The target is a bacterial membrane protein.

Target sequence: MGIAEHFVAIPSPTPHAEAQAHGATGVAVYWRPNCPFTMRLRAKVRRHSEQIAWVNIWEDADGAAWVRSVNDGNETVPTVLISGVAHTNPDPALVVAALAR

Starting binder sequence: DNENDDEESARIVAFAQFFGQILQRLSDPRMIEVLVELMIELIEEMDDVNELRVLSRALMEVAKEMSPKKKKVVRKILISIAKRIRAIIAARQ

Folding the sequences together gives this model.
């Protein structure tokens, strides 16, 4: 196991539009670097990382706008789309359960 | 010593510095607690004693510049590393 690899290896970014399509039946995570809540989520779901569409809102203006639209104007992350439903900063266990099905 | 081991150690040092920068900027106890919980969980999944020692040394170094309150946070993490190292060594016997 490489702890450094887990944190240095940034997930391949998914454009917002593609992530919305993926999250309609699966899981899309909207995140930003240096957020402790996002870091914890990434760690908890690491074994399922390739099943997740990852949107870095610092690099995706449409993704940032969507996050604001579901969080009363705030760029609150992580915001997770699970089977078409947006979850603001959900318990990581809920996300893991959705991926383990 | 191969190139991958040296790169992994450098990544661990960089991670410790990154952790220190995040911790230094946090004032919200809930976010600090989340960061600590993350670190403890990651440590529990590490199996390489040498990587754990690199992490411990790097964290001690970054903590030198921290307030006493933030040093106490790092100390909790250092204790977890020590416990993990002992567990790995015990399991080899």
């Amino acid at each position: 196991m490489g702890i450094a690899e887990h944190f240095v290896a940034i997930p391949s970014p998914t454009p917002h539009a593609e992530a919305q399509a993926h999250g309609a039946t699966g899981v899309a995570v909207y995140w930003r670097p240096n957020c402790p809540f996002t870091m914890r989520l990434r760690a908890k779901v690491r074994r399922h990382s390739e099943q997740i569409a990852w949107v870095n809102i610092w690099e995706d203006a449409d993704g940032a706008a969507w996050v604001r639209s579901v969080n009363d104007g705030n760029e609150t992350v992580p915001t997770v789309l699970i089977s078409g439903v947006a979850h603001t900063n959900p318990d990581p266990a809920l996300v893991v359960a959705a991926l383990a099905r | 010593d191969n190139e991958n081991d040296d790169e992994e150690s450098a990544r661990i040092v960089a991670f410790a510095q990154f952790f220190g920068q995040i911790l230094q900027r946090l004032s919200d106890p809930r976010m600090i607690e989340v960061l600590v919980e993350l670190m403890i969980e990651l440590i529990e999944e590490m199996d390489d004693v040498n990587e754990l020692r690199v992490l411990s040394r790097a964290l001690m170094e970054v903590a030198k510049e921290m307030s006493p309150k933030k040093k106490k946070v790092v100390r909790k993490i250092l204790i977890s590393i020590a416990k993990r190292i002992r567990a790995i060594i015990a399991a080899r016997q």

All structures here are computer models, and the effects on binding are predicted from them, not measured.

Q: What does the swap M31V, in the binder's second helix, do to the starting design?

A: It is predicted to weaken binding. Binder M31 rests against target P36 and F37, two nonpolar rings on a target helix. With valine, the binder cannot be placed reliably, so its new contacts are unknown. A short, branched side chain probably cannot follow those rings as a long, flexible methionine does. The starting design remains the running best.

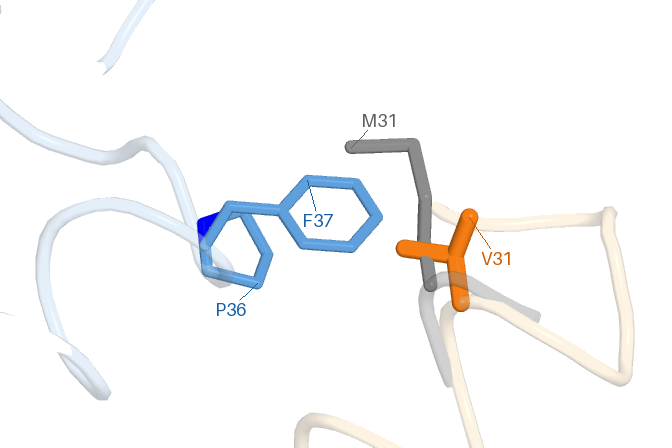
M31V is overlaid on the earlier design's pose, with the old side chain in gray, the new one in orange, and target P36 and F37 in blue. Here and below, any dashes link polar atoms that lie close in one sampled model; the text counts only contacts that most of the models share.

Q: How does the binder fare with E8L+I22T, both in its first helix?

A: The pair is expected to reduce affinity. Binder E8 only grazes target G2, whereas I22 sits against target N34 and M39. The variant has no dependable modelled arrangement. Trading isoleucine for a smaller, more polar threonine may leave target M39 less well covered, although this step cannot separate the two swaps. Neither is kept.

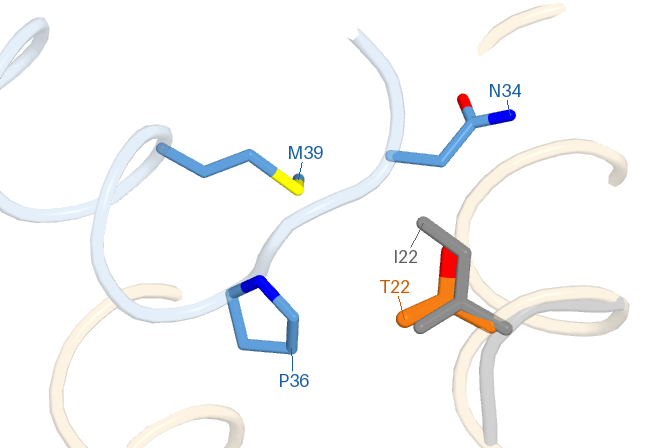
I22T is overlaid on the earlier design's pose beside target N34, P36 and M39.

Q: What follows from I22E+V34D, which changes both the first and second helices?

A: This variant is predicted to bind more weakly. Beforehand, binder I22 meets target N34 and M39, and binder V34 nestles among target P36, F37 and R40. Where the new side chains would lie is uncertain. Both swaps put negative charge in place of hydrocarbon, and stripping water from a carboxylate is costly, so either could be responsible. The running best is unchanged.

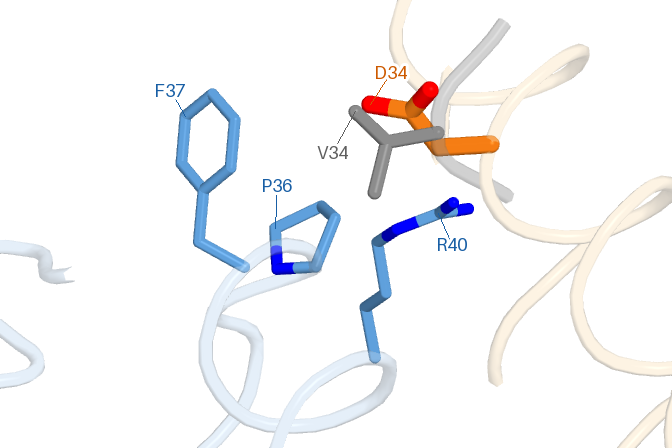
V34D is shown with target P36, F37 and R40.

Q: What about F18K+L42I, again with one swap in each of those helices?

A: Together they are predicted to strengthen binding. Binder F18 only brushes target N34 and M39, while K18 forms a hydrogen bond with N34. Lysine can donate such a bond, which the phenylalanine ring cannot. At binder position 42, isoleucine keeps leucine's nonpolar contacts with target I3 and F7. Elsewhere, binder L35 loosens its contact with target P36 and M39. The hydrogen bond is an appealing explanation, but the reshaped side chain at 42 could also contribute. Both swaps enter the running best.

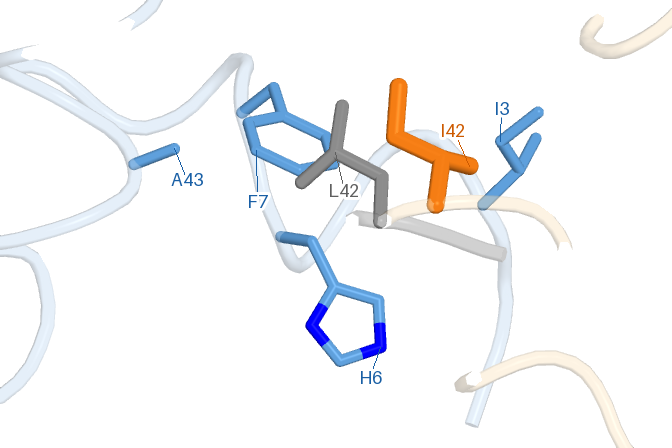
L42I is shown with target I3, H6, F7 and A43.

Q: With F18K+L42I in place, what is the effect of M31I?

A: It is predicted to be strongly deleterious. Binder M31 still lies against target P36 and F37 in the running best, but the isoleucine variant yields no trustworthy complex. Isoleucine is hydrophobic and close to methionine in size, which suggests that shape matters here. Like valine, it branches next to the backbone and has less reach. The swap is dropped.

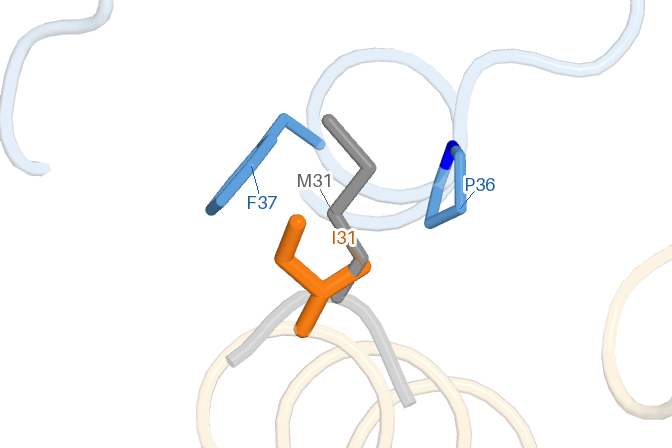
M31I appears beside target P36 and F37.

Q: How does V34F, in the second helix, compare with the running best?

A: Affinity is expected to fall sharply. Binder V34 fits against target P36, F37 and R40, and with phenylalanine the binder's position becomes uncertain. An aromatic ring might seem a natural partner for target F37 or R40, but a space that suits valine may simply be too small for it. V34 stays.

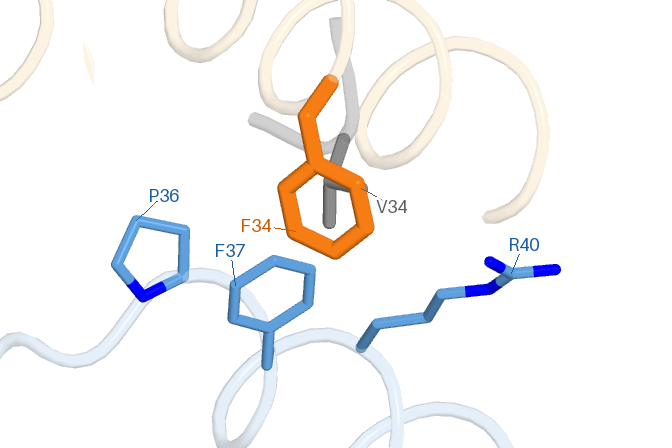
V34F appears with target P36, F37 and R40.

Q: What happens when the binder takes on a tryptophan through M31W?

A: The swap is predicted to weaken binding greatly. No reliable picture emerges of what replaces methionine's contacts with target P36 and F37. Tryptophan offers ample nonpolar surface, but as a broad, rigid plate. Taken with valine and isoleucine, it suggests that this site favors a slender chain that can bend around the target's rings. The running best keeps M31.

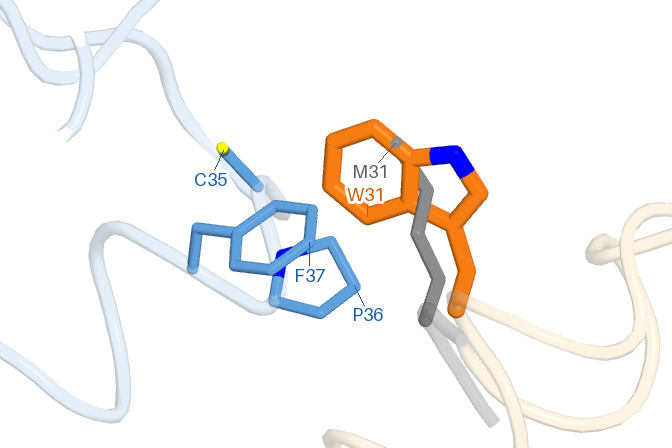
M31W is drawn with target C35, P36 and F37.

Q: Further along the second helix, what does L38Q do?

A: The variant is predicted to bind far more weakly. Binder L38 lies against target F7 and M39, spanning nonpolar residues from two helical stretches of the target. The glutamine variant cannot be positioned with confidence. Glutamine is roughly leucine's size, but its amide needs hydrogen-bond partners that this greasy patch probably does not supply. Leucine is retained.

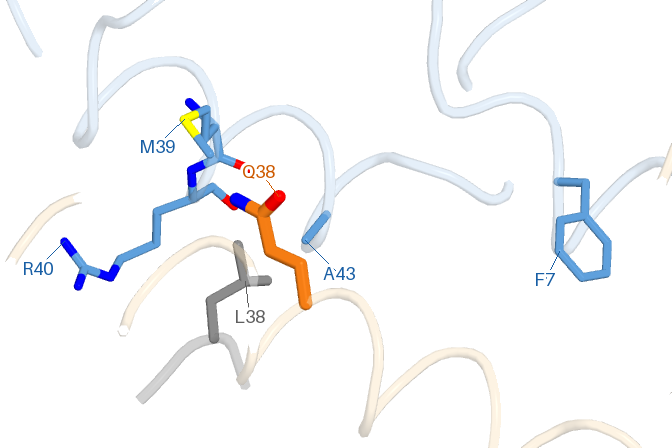
L38Q is drawn among target F7, M39, R40 and A43.

Q: What comes of combining I12A+L35R, in the first and second helices respectively?

A: The combination is expected to reduce affinity substantially. Binder I12 has no consistent contact with the target, and L35 now only skims target P36 and M39. The variant's contacts are unresolved. Arginine may bring bulk and charge too close to a nonpolar surface, while alanine at 12 could remove support within the binder's own fold. The step cannot distinguish these possibilities, and both swaps are set aside.

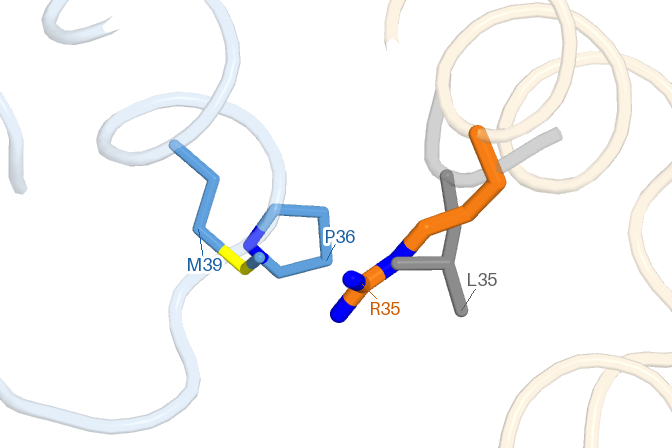
L35R is shown near target P36 and M39.

Q: How does M31I+L35A, a pair one helical turn apart, turn out?

A: A strongly deleterious effect is predicted. In the running best, binder M31 covers target P36 and F37, with L35 lightly touching target P36 and M39. After the swaps, no credible bound arrangement is found. M31I alone already brings a large predicted loss, so little can be said of L35A except that it fails to rescue it. The running best stands.

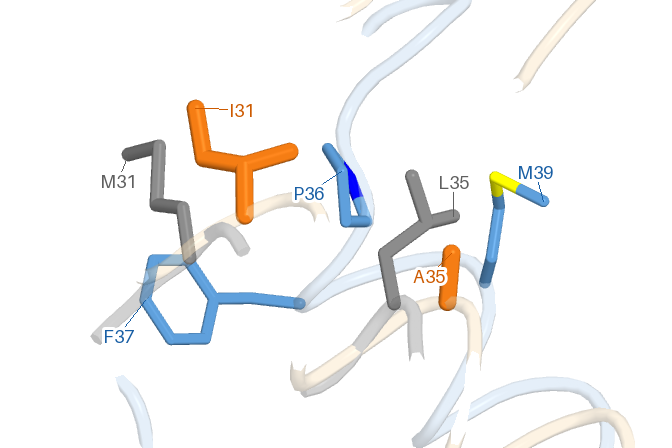
M31I+L35A is shown with target P36, F37 and M39.

Q: Does exchanging one isomer for another, I22L, make a difference?

A: Yes, it is predicted to weaken binding. Leucine at this first-helix position meets target N34 and M39 just as isoleucine does, so the contacts do not explain the loss. The two differ in where they branch, and a subtle change in fit is possible. Isoleucine stays.

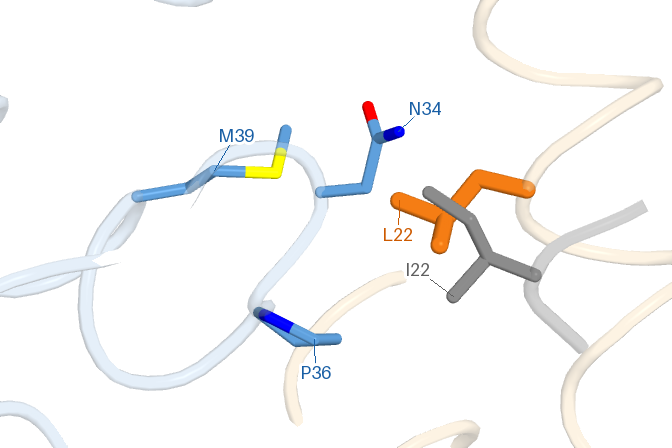
I22L appears next to target N34, P36 and M39.

Q: What is the result of L35F, in the second helix?

A: It is expected to reduce affinity. Binder L35 makes only glancing contact with target P36 and M39, whereas F35 presses against both and also reaches target F7. The contacts alone therefore do not account for the outcome. The ring may crowd its neighbors, and touching more of the target need not mean fitting it better. The swap is not carried forward.

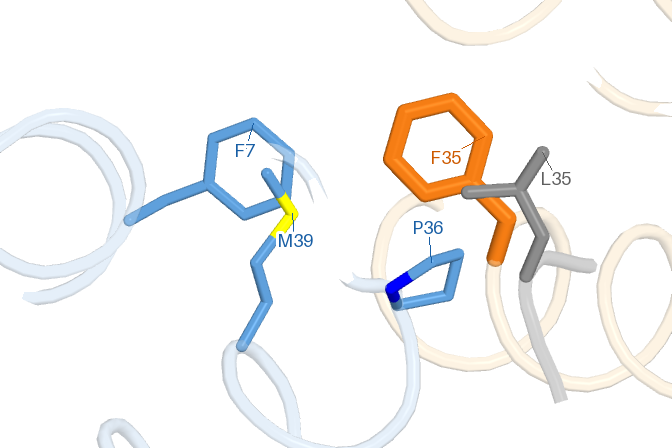
L35F appears with target F7, P36 and M39.

Q: One position along the binder, what does V36T bring?

A: This swap is predicted to be beneficial. Neither valine nor threonine at binder position 36 makes lasting contact with the target, so no direct interaction explains it. The neighboring binder L35, however, settles back against target P36. Threonine keeps valine's branched shape while replacing a methyl with a hydroxyl, which may suit its surroundings or subtly shift the helix. V36T joins F18K+L42I in the running best.

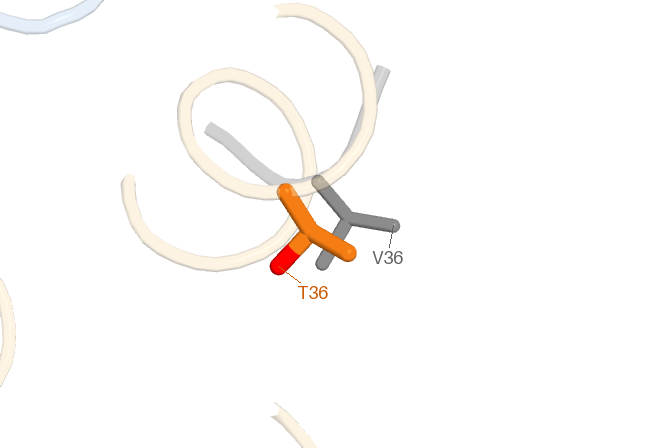
V36T is shown with no target residue near enough to be drawn.

Q: On that design, how does R11K+L35Y perform?

A: It is predicted to bind much more weakly. In the running best, binder R11 on the first helix forms a salt bridge with target E5, and binder L35 leans on target F7 and P36. The variant's placement is too uncertain to read. Lysine preserves the positive charge but has a different reach, and tyrosine brings a large ring and a hydroxyl to a nonpolar site. The L35F result casts suspicion on tyrosine, though neither swap is isolated here. Both are discarded.

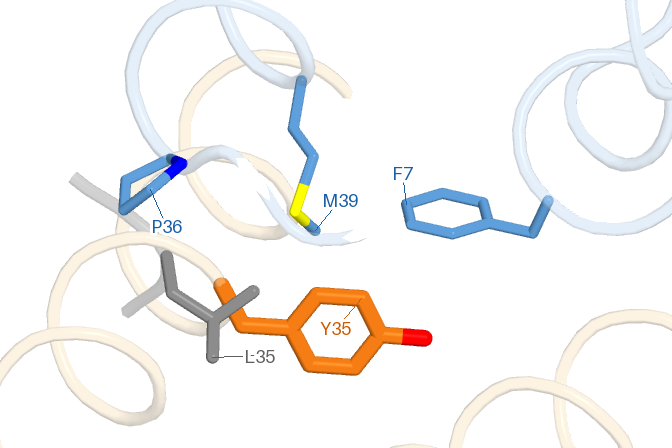
L35Y is drawn beside target F7, P36 and M39.

Q: What does F15A, in the first helix, do to the running best?

A: It is expected to enhance affinity greatly. Binder F15 lies against target A4, F7 and V8, while the much smaller A15 sits against target I3 and F7. Other first-helix residues also gain contacts: binder R11 meets target A4, and binder K18 and F19 both meet target F7. A likely reading is that the bulky ring holds the helices apart, and that alanine, which also favors helical structure, lets them lie closer together. F15A becomes part of the running best.

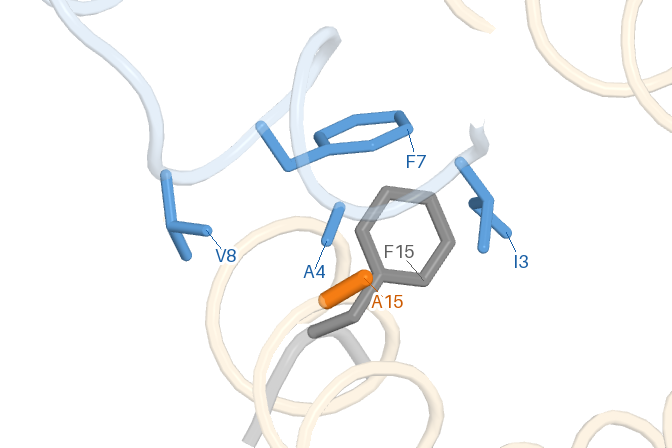
F15A is drawn with target I3, A4, F7 and V8.

Q: With those swaps in place, what does V34D do by itself?

A: It is predicted to weaken binding severely. Binder V34 remains tucked against target P36, F37 and R40, and the aspartate variant gives no reliable complex. A salt bridge with R40 is conceivable, but aspartate would also put charge beside nonpolar rings, and it is a poor helix former. Together with V34F, this suggests a site that needs a side chain both compact and nonpolar. The swap is dropped.

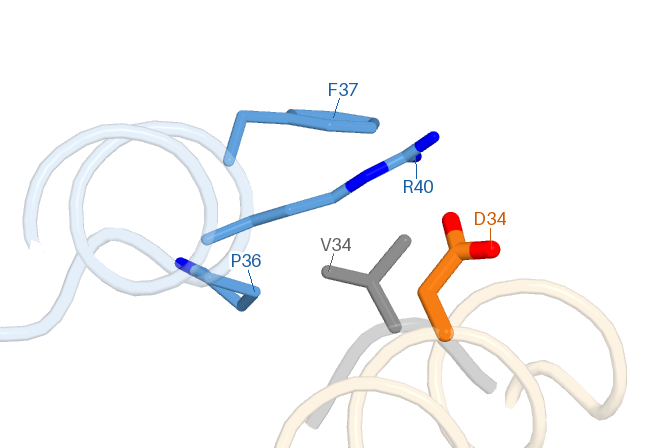
V34D is shown beside target P36, F37 and R40.

The best design overall carries F15A+F18K+V36T+L42I. It is predicted to bind far more tightly than the starting design, and its interface is modelled with confidence.

Final binder sequence: DNENDDEESARIVAAAQKFGQILQRLSDPRMIEVLTELMIEIIEEMDDVNELRVLSRALMEVAKEMSPKKKKVVRKILISIAKRIRAIIAARQ

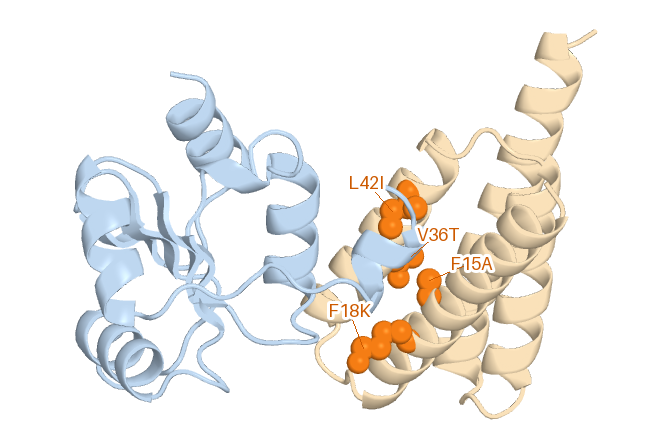
The whole final complex is shown with the target in pale blue, the binder in pale orange, and the side chains that differ from the start as orange spheres.

Against this target, the predictions favor a binder that covers two neighboring nonpolar patches with closely fitted side chains. Around target P36, F37 and M39, they favor a flexible methionine at binder position 31, a compact valine at 34, isoleucine at 22, and leucines at 35 and 38. Around target I3 and F7, they favor a small alanine at binder position 15, with binder F19, M39, I42 and L55 supplying further nonpolar contact.

Polar interactions complete the modelled interface. Binder K18 hydrogen-bonds to target N34, although its predicted benefit is seen only together with L42I. Binder E41 and E45, which no step varies, form salt bridges with target K44 and R46 respectively. Away from direct contact, threonine is favored over valine at binder position 36.

The predictions argue against charged or polar side chains at binder positions that cover the nonpolar patches, most clearly 34 and 38. They also disfavor aromatic bulk at 15, 31, 34 and 35, and branching next to the backbone at 31. Even among hydrophobic residues, they favor a matching shape over greater size.